Client: The site includes the target's very last residue, a phenylalanine that two binder helices rest against. The target is acetolactate synthase from Rhodobacterales, possibly just one domain.

Target: MRDTLSFSVLAFAGLGLWAQPTLAAELPNLPSGLVPQLLEEFVEVKPDGIFTYARFRFVAPELSDNASLDYEALADDFLVLCEQYALPKLSDQPEPIDRVIISFSDRAIEFGLSDPDAIQFFEQFTLKSGACIWEQF

Starting minibinder: MRGFSPEQVKAFISALRRLKEGDEGLRKIIYALLAPNPEAAVSYLMDYGARFVLRDEELKEKYRRAIRRIRRARTQREKIEAVIEFVEELRR

Predicted structure:
């Protein structure tokens, strides 16, 4: 989230202004080398009556072409995204967040629906005292 | 492909009957598992499992195996299959 407007193209005639409205937050470099695109982010307030979840859903088409990009290969990516991308964006969230979920899919999938052939990996962190804590089960 | 078959739904209902009637959180999580959305359902299952893993050593091991399989499963189909297998293990 940005506190100031960064529309450096205000002097640009009409078309340039519309070409620059999406100054999205930059993603950190990921340990696996994966280069995902943010699909969506949102907060689920106590869907189970217990915990509030913040979800950060990414698309990475190269998952379908590279079987070596498995859960273990992406393990550090999840943590980097939780700590360096999700936490900063959640600092202004008025609802207390209990869990952060990072997901990668090879294709866009609507949340709440399934595509049985879609490749997807995700990880859940407990958010406690401003830290992303991985829970072994 | 659209979720669980009628036979799988019956298996879930049978598993519910083996669980305590008063555990409303478990019922909500198991009902969420009937939805064809492994991404959301698994998150809720992981948090429910943490509550029960601390109470029952046999359930703890079944839960750990299930979570490990779900994490490593590549496709959503495989993740759903892992969830179904976990529910079947709860039936005995």

Consultant: All structures and outcomes here are computed predictions, not measurements. Substituted residues are the binder's, and the partners they touch are the target's.

Client: The first candidate is R72→Y. What changes?

Consultant: R72, in helix 4, touches Y71 and forms a salt bridge with E72. The predicted effect is neutral, so the start remains the running best. Tyrosine retains only Y71, suggesting the bridge is dispensable.

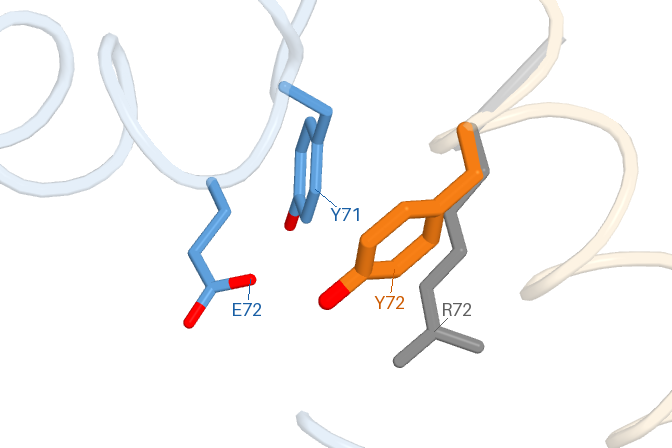
R72→Y beside target Y71 and E72, with the old side chain gray, the new one orange and target residues blue. Dashes in these pictures mark polar contacts in a single prediction; the description keeps to bonds found in a majority of the models.

Client: And next door, R71→K?

Consultant: R71 pairs with E123, touches W134, and hydrogen-bonds to Y71 and the E135 backbone. The candidate ranks level and is set aside. Lysine still reaches Y71 and E123, so a positive charge may suffice.

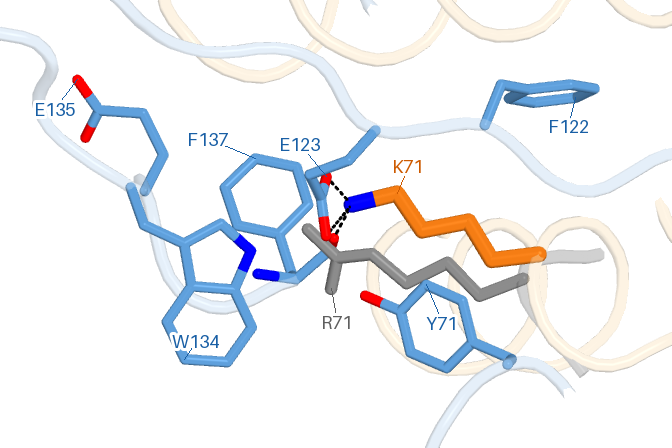
R71→K among target Y71, E123, W134 and F137.

Client: What about S43→L + Y44→E + R71→H + R74→K?

Consultant: S43 hydrogen-bonds to R55 and Q124, Y44 to E44, and loop residue R74 to the backbone of L63, N66 and L69; R71 pairs with E123. This ranks lower. The pose shifts and those links disappear, with lysine bonding to the A67 backbone instead. Any of these losses could contribute.

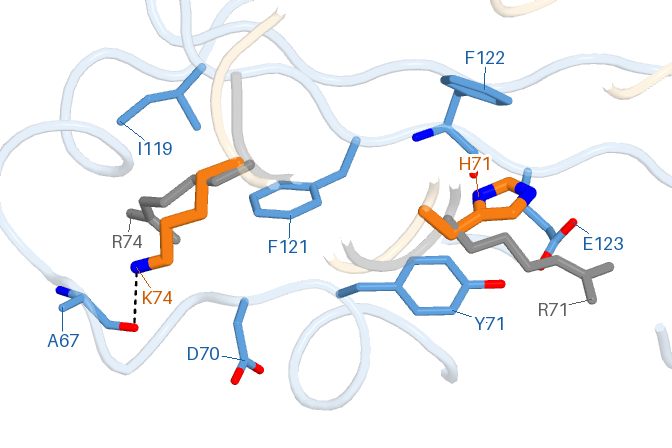
R74→K + R71→H near target A67, Y71, F121 and E123.

Client: How does M46→F + D47→T + A50→P + Y63→F fare?

Consultant: M46 and Y63 lie against F137, which A50 grazes. D47, in helix 3, pairs with R99 but sits near the like-charged D48. The predicted effect is positive, making this the running best. F46, P50 and F63 all contact F137, while threonine preserves aspartate's hydrogen bonds to Y53 and Q124. Less repulsion and a more nonpolar seat for F137 may both help; neither is isolated.

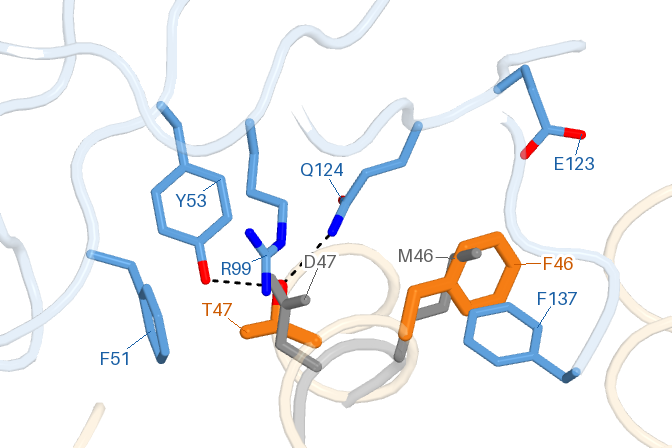
D47→T + M46→F near target Y53, R99, Q124 and F137.

Client: What does P36→K do?

Consultant: P36, in helix 2, shares a backbone hydrogen bond with S114. The candidate ranks higher and becomes the running best. Lysine makes the same bond, so the contacts don't explain the gain.

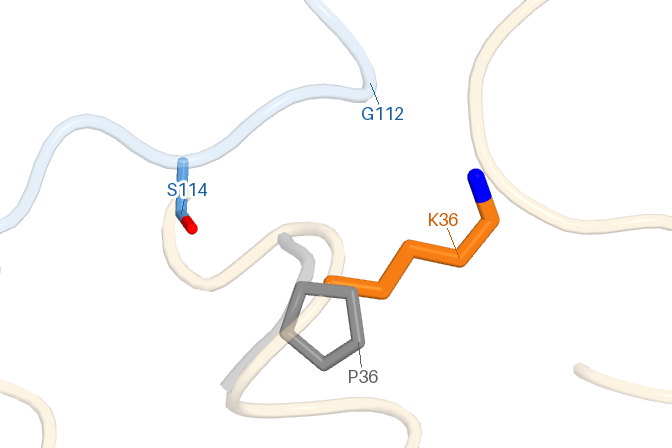
P36→K beside target G112 and S114.

Client: And T47→A + A73→K + R77→N + K79→E?

Consultant: T47 bonds to Y53 and Q124, A73 skims Q120 and F121, R77 pairs with D117, and K79 bonds to the Q120 backbone. This ranks far lower. K73 remains marginal, and the other three lose those polar links, probably weakening several anchors at once.

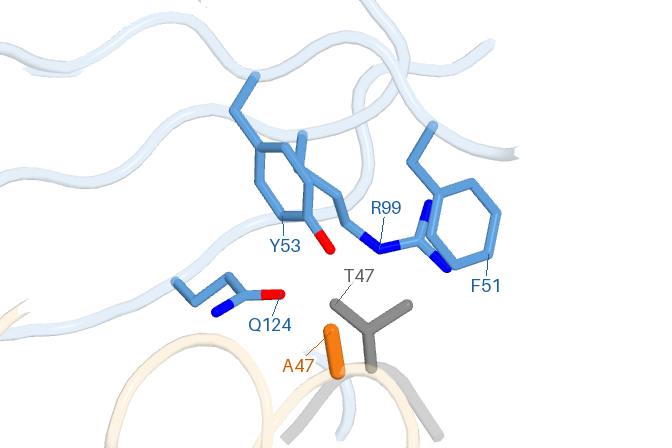
T47→A among target F51, Y53, R99 and Q124.

Client: What about I13→V?

Consultant: I13, in helix 1, touches D48. The ranking holds steady, and isoleucine stays. The shorter valine loses that contact, which seems to matter little.

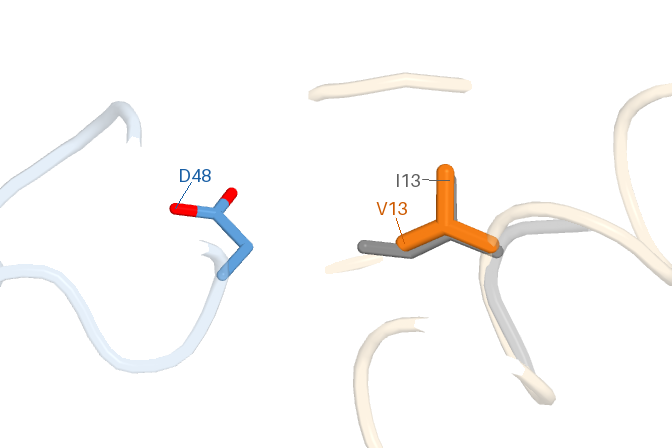
I13→V near target D48.

Client: How about R2→D + I13→L + R64→H + R74→H?

Consultant: R2 pairs with E40, I13 touches D48, and R64 bonds to the F137 backbone. R74 now bonds to the backbone of L63, A67 and L69. The predicted effect is negative. All those interactions go, though both histidines still touch the target. Histidine plausibly lacks arginine's reach and multiple hydrogen-bond donors.

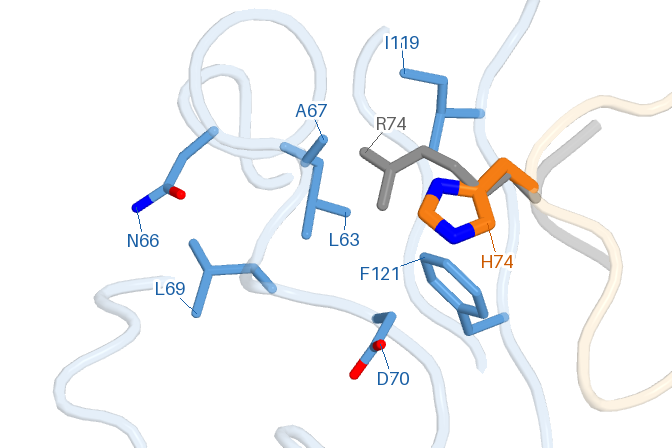
R74→H among target L63, A67, L69 and F121.

Client: And P6→S + E39→H + R72→L + R74→H?

Consultant: P6 brushes P47, E39 in helix 3 pairs with R57, R72 pairs with E72, and R74 holds the backbone around A67. The candidate ranks lower. Serine gains a bond to the P47 backbone, but both salt bridges and arginine's hold around A67 vanish. Since position 72 tolerates tyrosine, 39 and 74 are likelier causes.

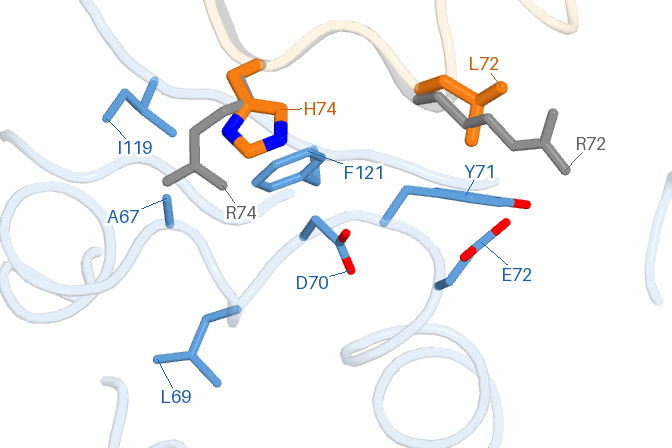
R74→H + R72→L near target A67, Y71, E72 and F121.

Client: What happens with R2→V + E39→Q + I67→V + Q76→T?

Consultant: R2 and E39 pair with E40 and R57, I67 touches F137, and Q76 lies along D115 and P116. The effect is predicted to be negative. In a shifted pose, V67 keeps F137 and T76 adds backbone bonds, but neither salt bridge survives. Glutamine resembles glutamate, hinting that charge matters at 39.

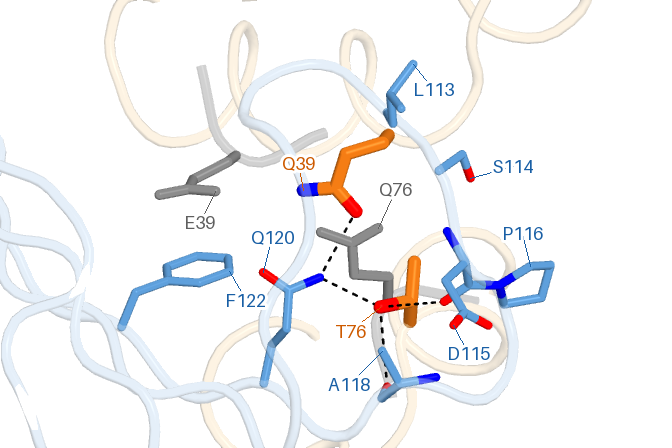
Q76→T + E39→Q near target S114, D115, P116 and Q120.

Client: And R2→S + E39→S + A40→V + T47→H?

Consultant: R2 and E39 make those same bridges, A40 touches F111, and T47 bonds to Y53 and Q124. This ranks lower. Those contacts disappear, and histidine leans on I50 and F51, perhaps too bulky to bond as threonine does. The blame cannot be apportioned.

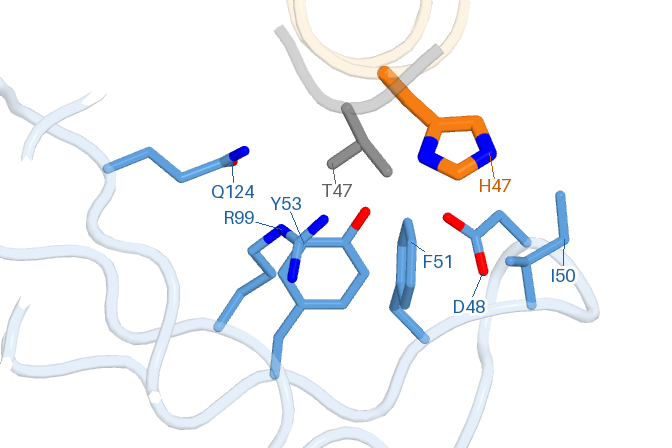
T47→H among target I50, F51, Y53 and Q124.

Client: What does K60→F do?

Consultant: K60, in helix 4, has no lasting partner. The predicted effect is neutral, and lysine stays. Phenylalanine reaches F137 while binder F46 and R71 let go of it, possibly an even trade.

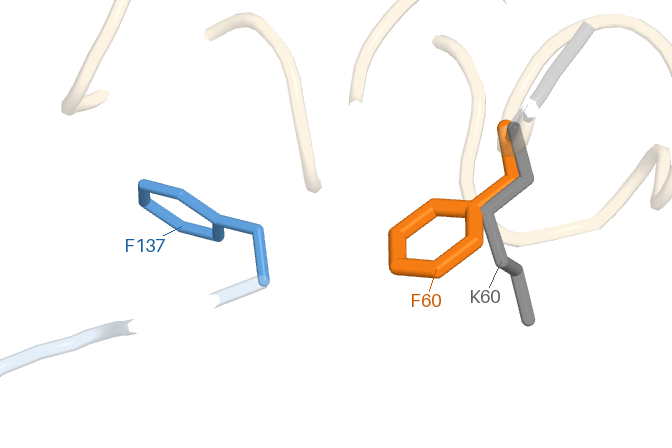
K60→F beside target F137.

Client: And A11→L?

Consultant: A11, in helix 1, makes no stable contact. The candidate ranks about the same and is not kept. Leucine finds no partner either, the likely reason.

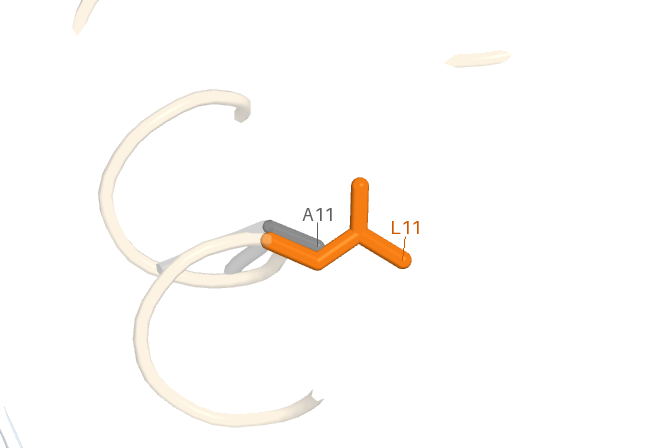
A11→L, with no target residue close enough to draw.

Client: What about R77→L?

Consultant: R77, in helix 5, pairs with D117 and bonds backbone to backbone with P116. The ranking is essentially unchanged, so arginine stays. Leucine keeps P116 but loses the salt bridge, which appears optional.

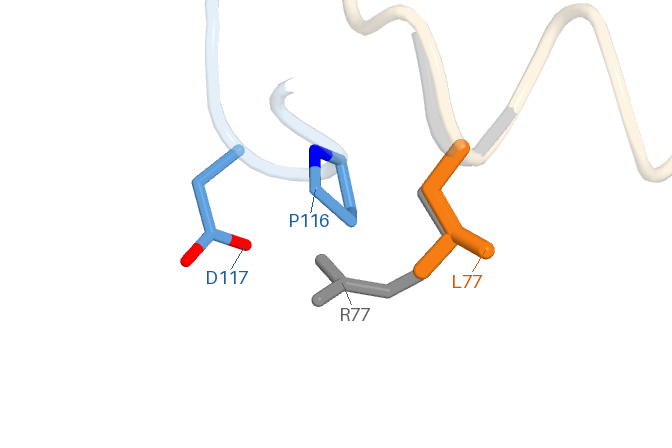
R77→L beside target P116 and D117.

Client: How does P6→F + N37→H + Y48→F + R71→P fare?

Consultant: P6 grazes P47, N37 touches G112, Y48 hydrogen-bonds to D48, and R71 pairs with E123. The predicted effect is strongly negative. F6 and H37 lack steady partners, F48 keeps only F51, and P71 only Y71. Proline may also distort helix 4, though its share is unknown.

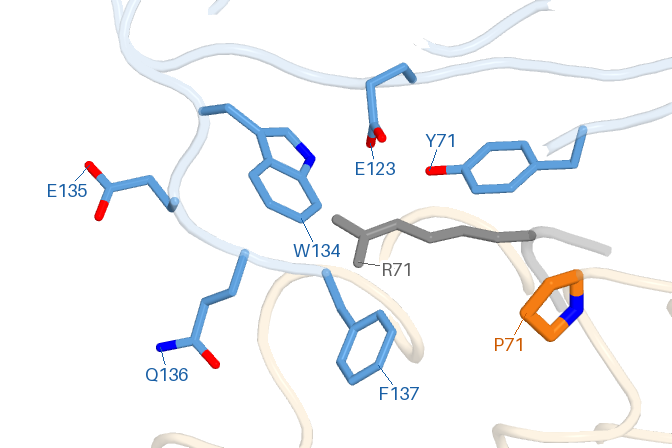
R71→P among target Y71, E123, W134 and F137.

Client: And R72→K?

Consultant: R72 still touches Y71 and pairs with E72. This ranks level and is not adopted. Lysine keeps only E72, the reverse of tyrosine, so either contact may be enough.

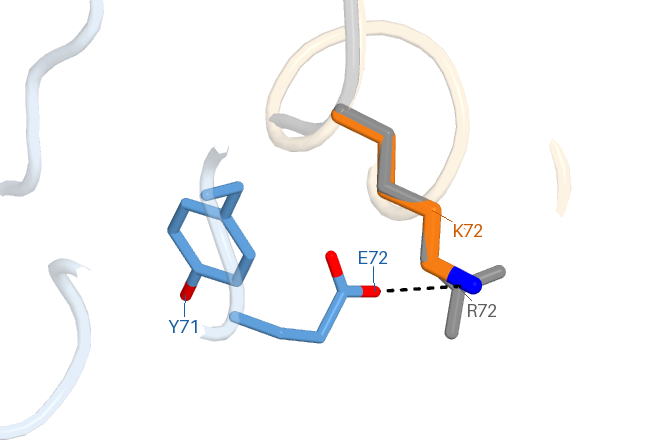
R72→K beside target Y71 and E72.

Client: What about A35→L + K36→T + E39→K + F46→Y?

Consultant: A35 and K36 bond to S114 through their backbones, E39 pairs with R57, and F46 touches Q124 and F137. The candidate ranks far lower. Both S114 bonds go, K39 settles on L113 and S114, and tyrosine leaves F137 and bonds to E123. Repulsion between K39 and target R57 plausibly contributes.

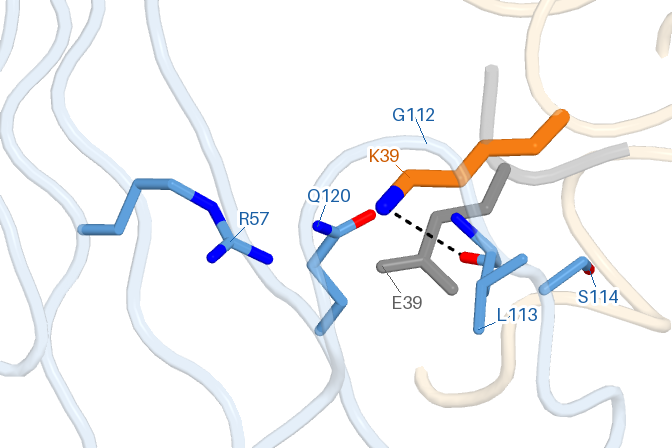
E39→K near target R57, L113 and S114, with the old binder laid onto the new pose.

Client: Which design is best overall?

Consultant: The one carrying P36→K + M46→F + D47→T + A50→P + Y63→F. It ranks far higher than the start, with a confidently predicted interface.

Final sequence: MRGFSPEQVKAFISALRRLKEGDEGLRKIIYALLAKNPEAAVSYLFTYGPRFVLRDEELKEKFRRAIRRIRRARTQREKIEAVIEFVEELRR

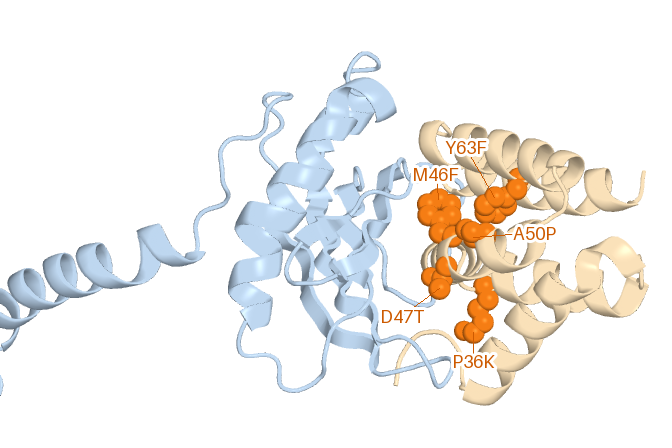
The final complex, with the target pale blue, the binder pale orange and side chains that differ from the start as orange spheres.

Client: So what does this target want from a binder?

Consultant: The predictions favor nonpolar side chains at binder positions 46, 50 and 63 around target F137, and a small, neutral hydrogen-bonding residue at 47 facing Y53 and Q124. They favor glutamate at 39 for R57, a long positive side chain at 71 for E123, and arginine at 74 for the backbone around A67. Most of this is inferred from grouped substitutions; only lysine at 36 improves the ranking alone.

Binder positions 11, 13, 60, 72 and 77 look tolerant. The predictions argue against removing or reversing the charge at 39, shortening 74, placing proline at 71, or disturbing the backbone bonds to target S114.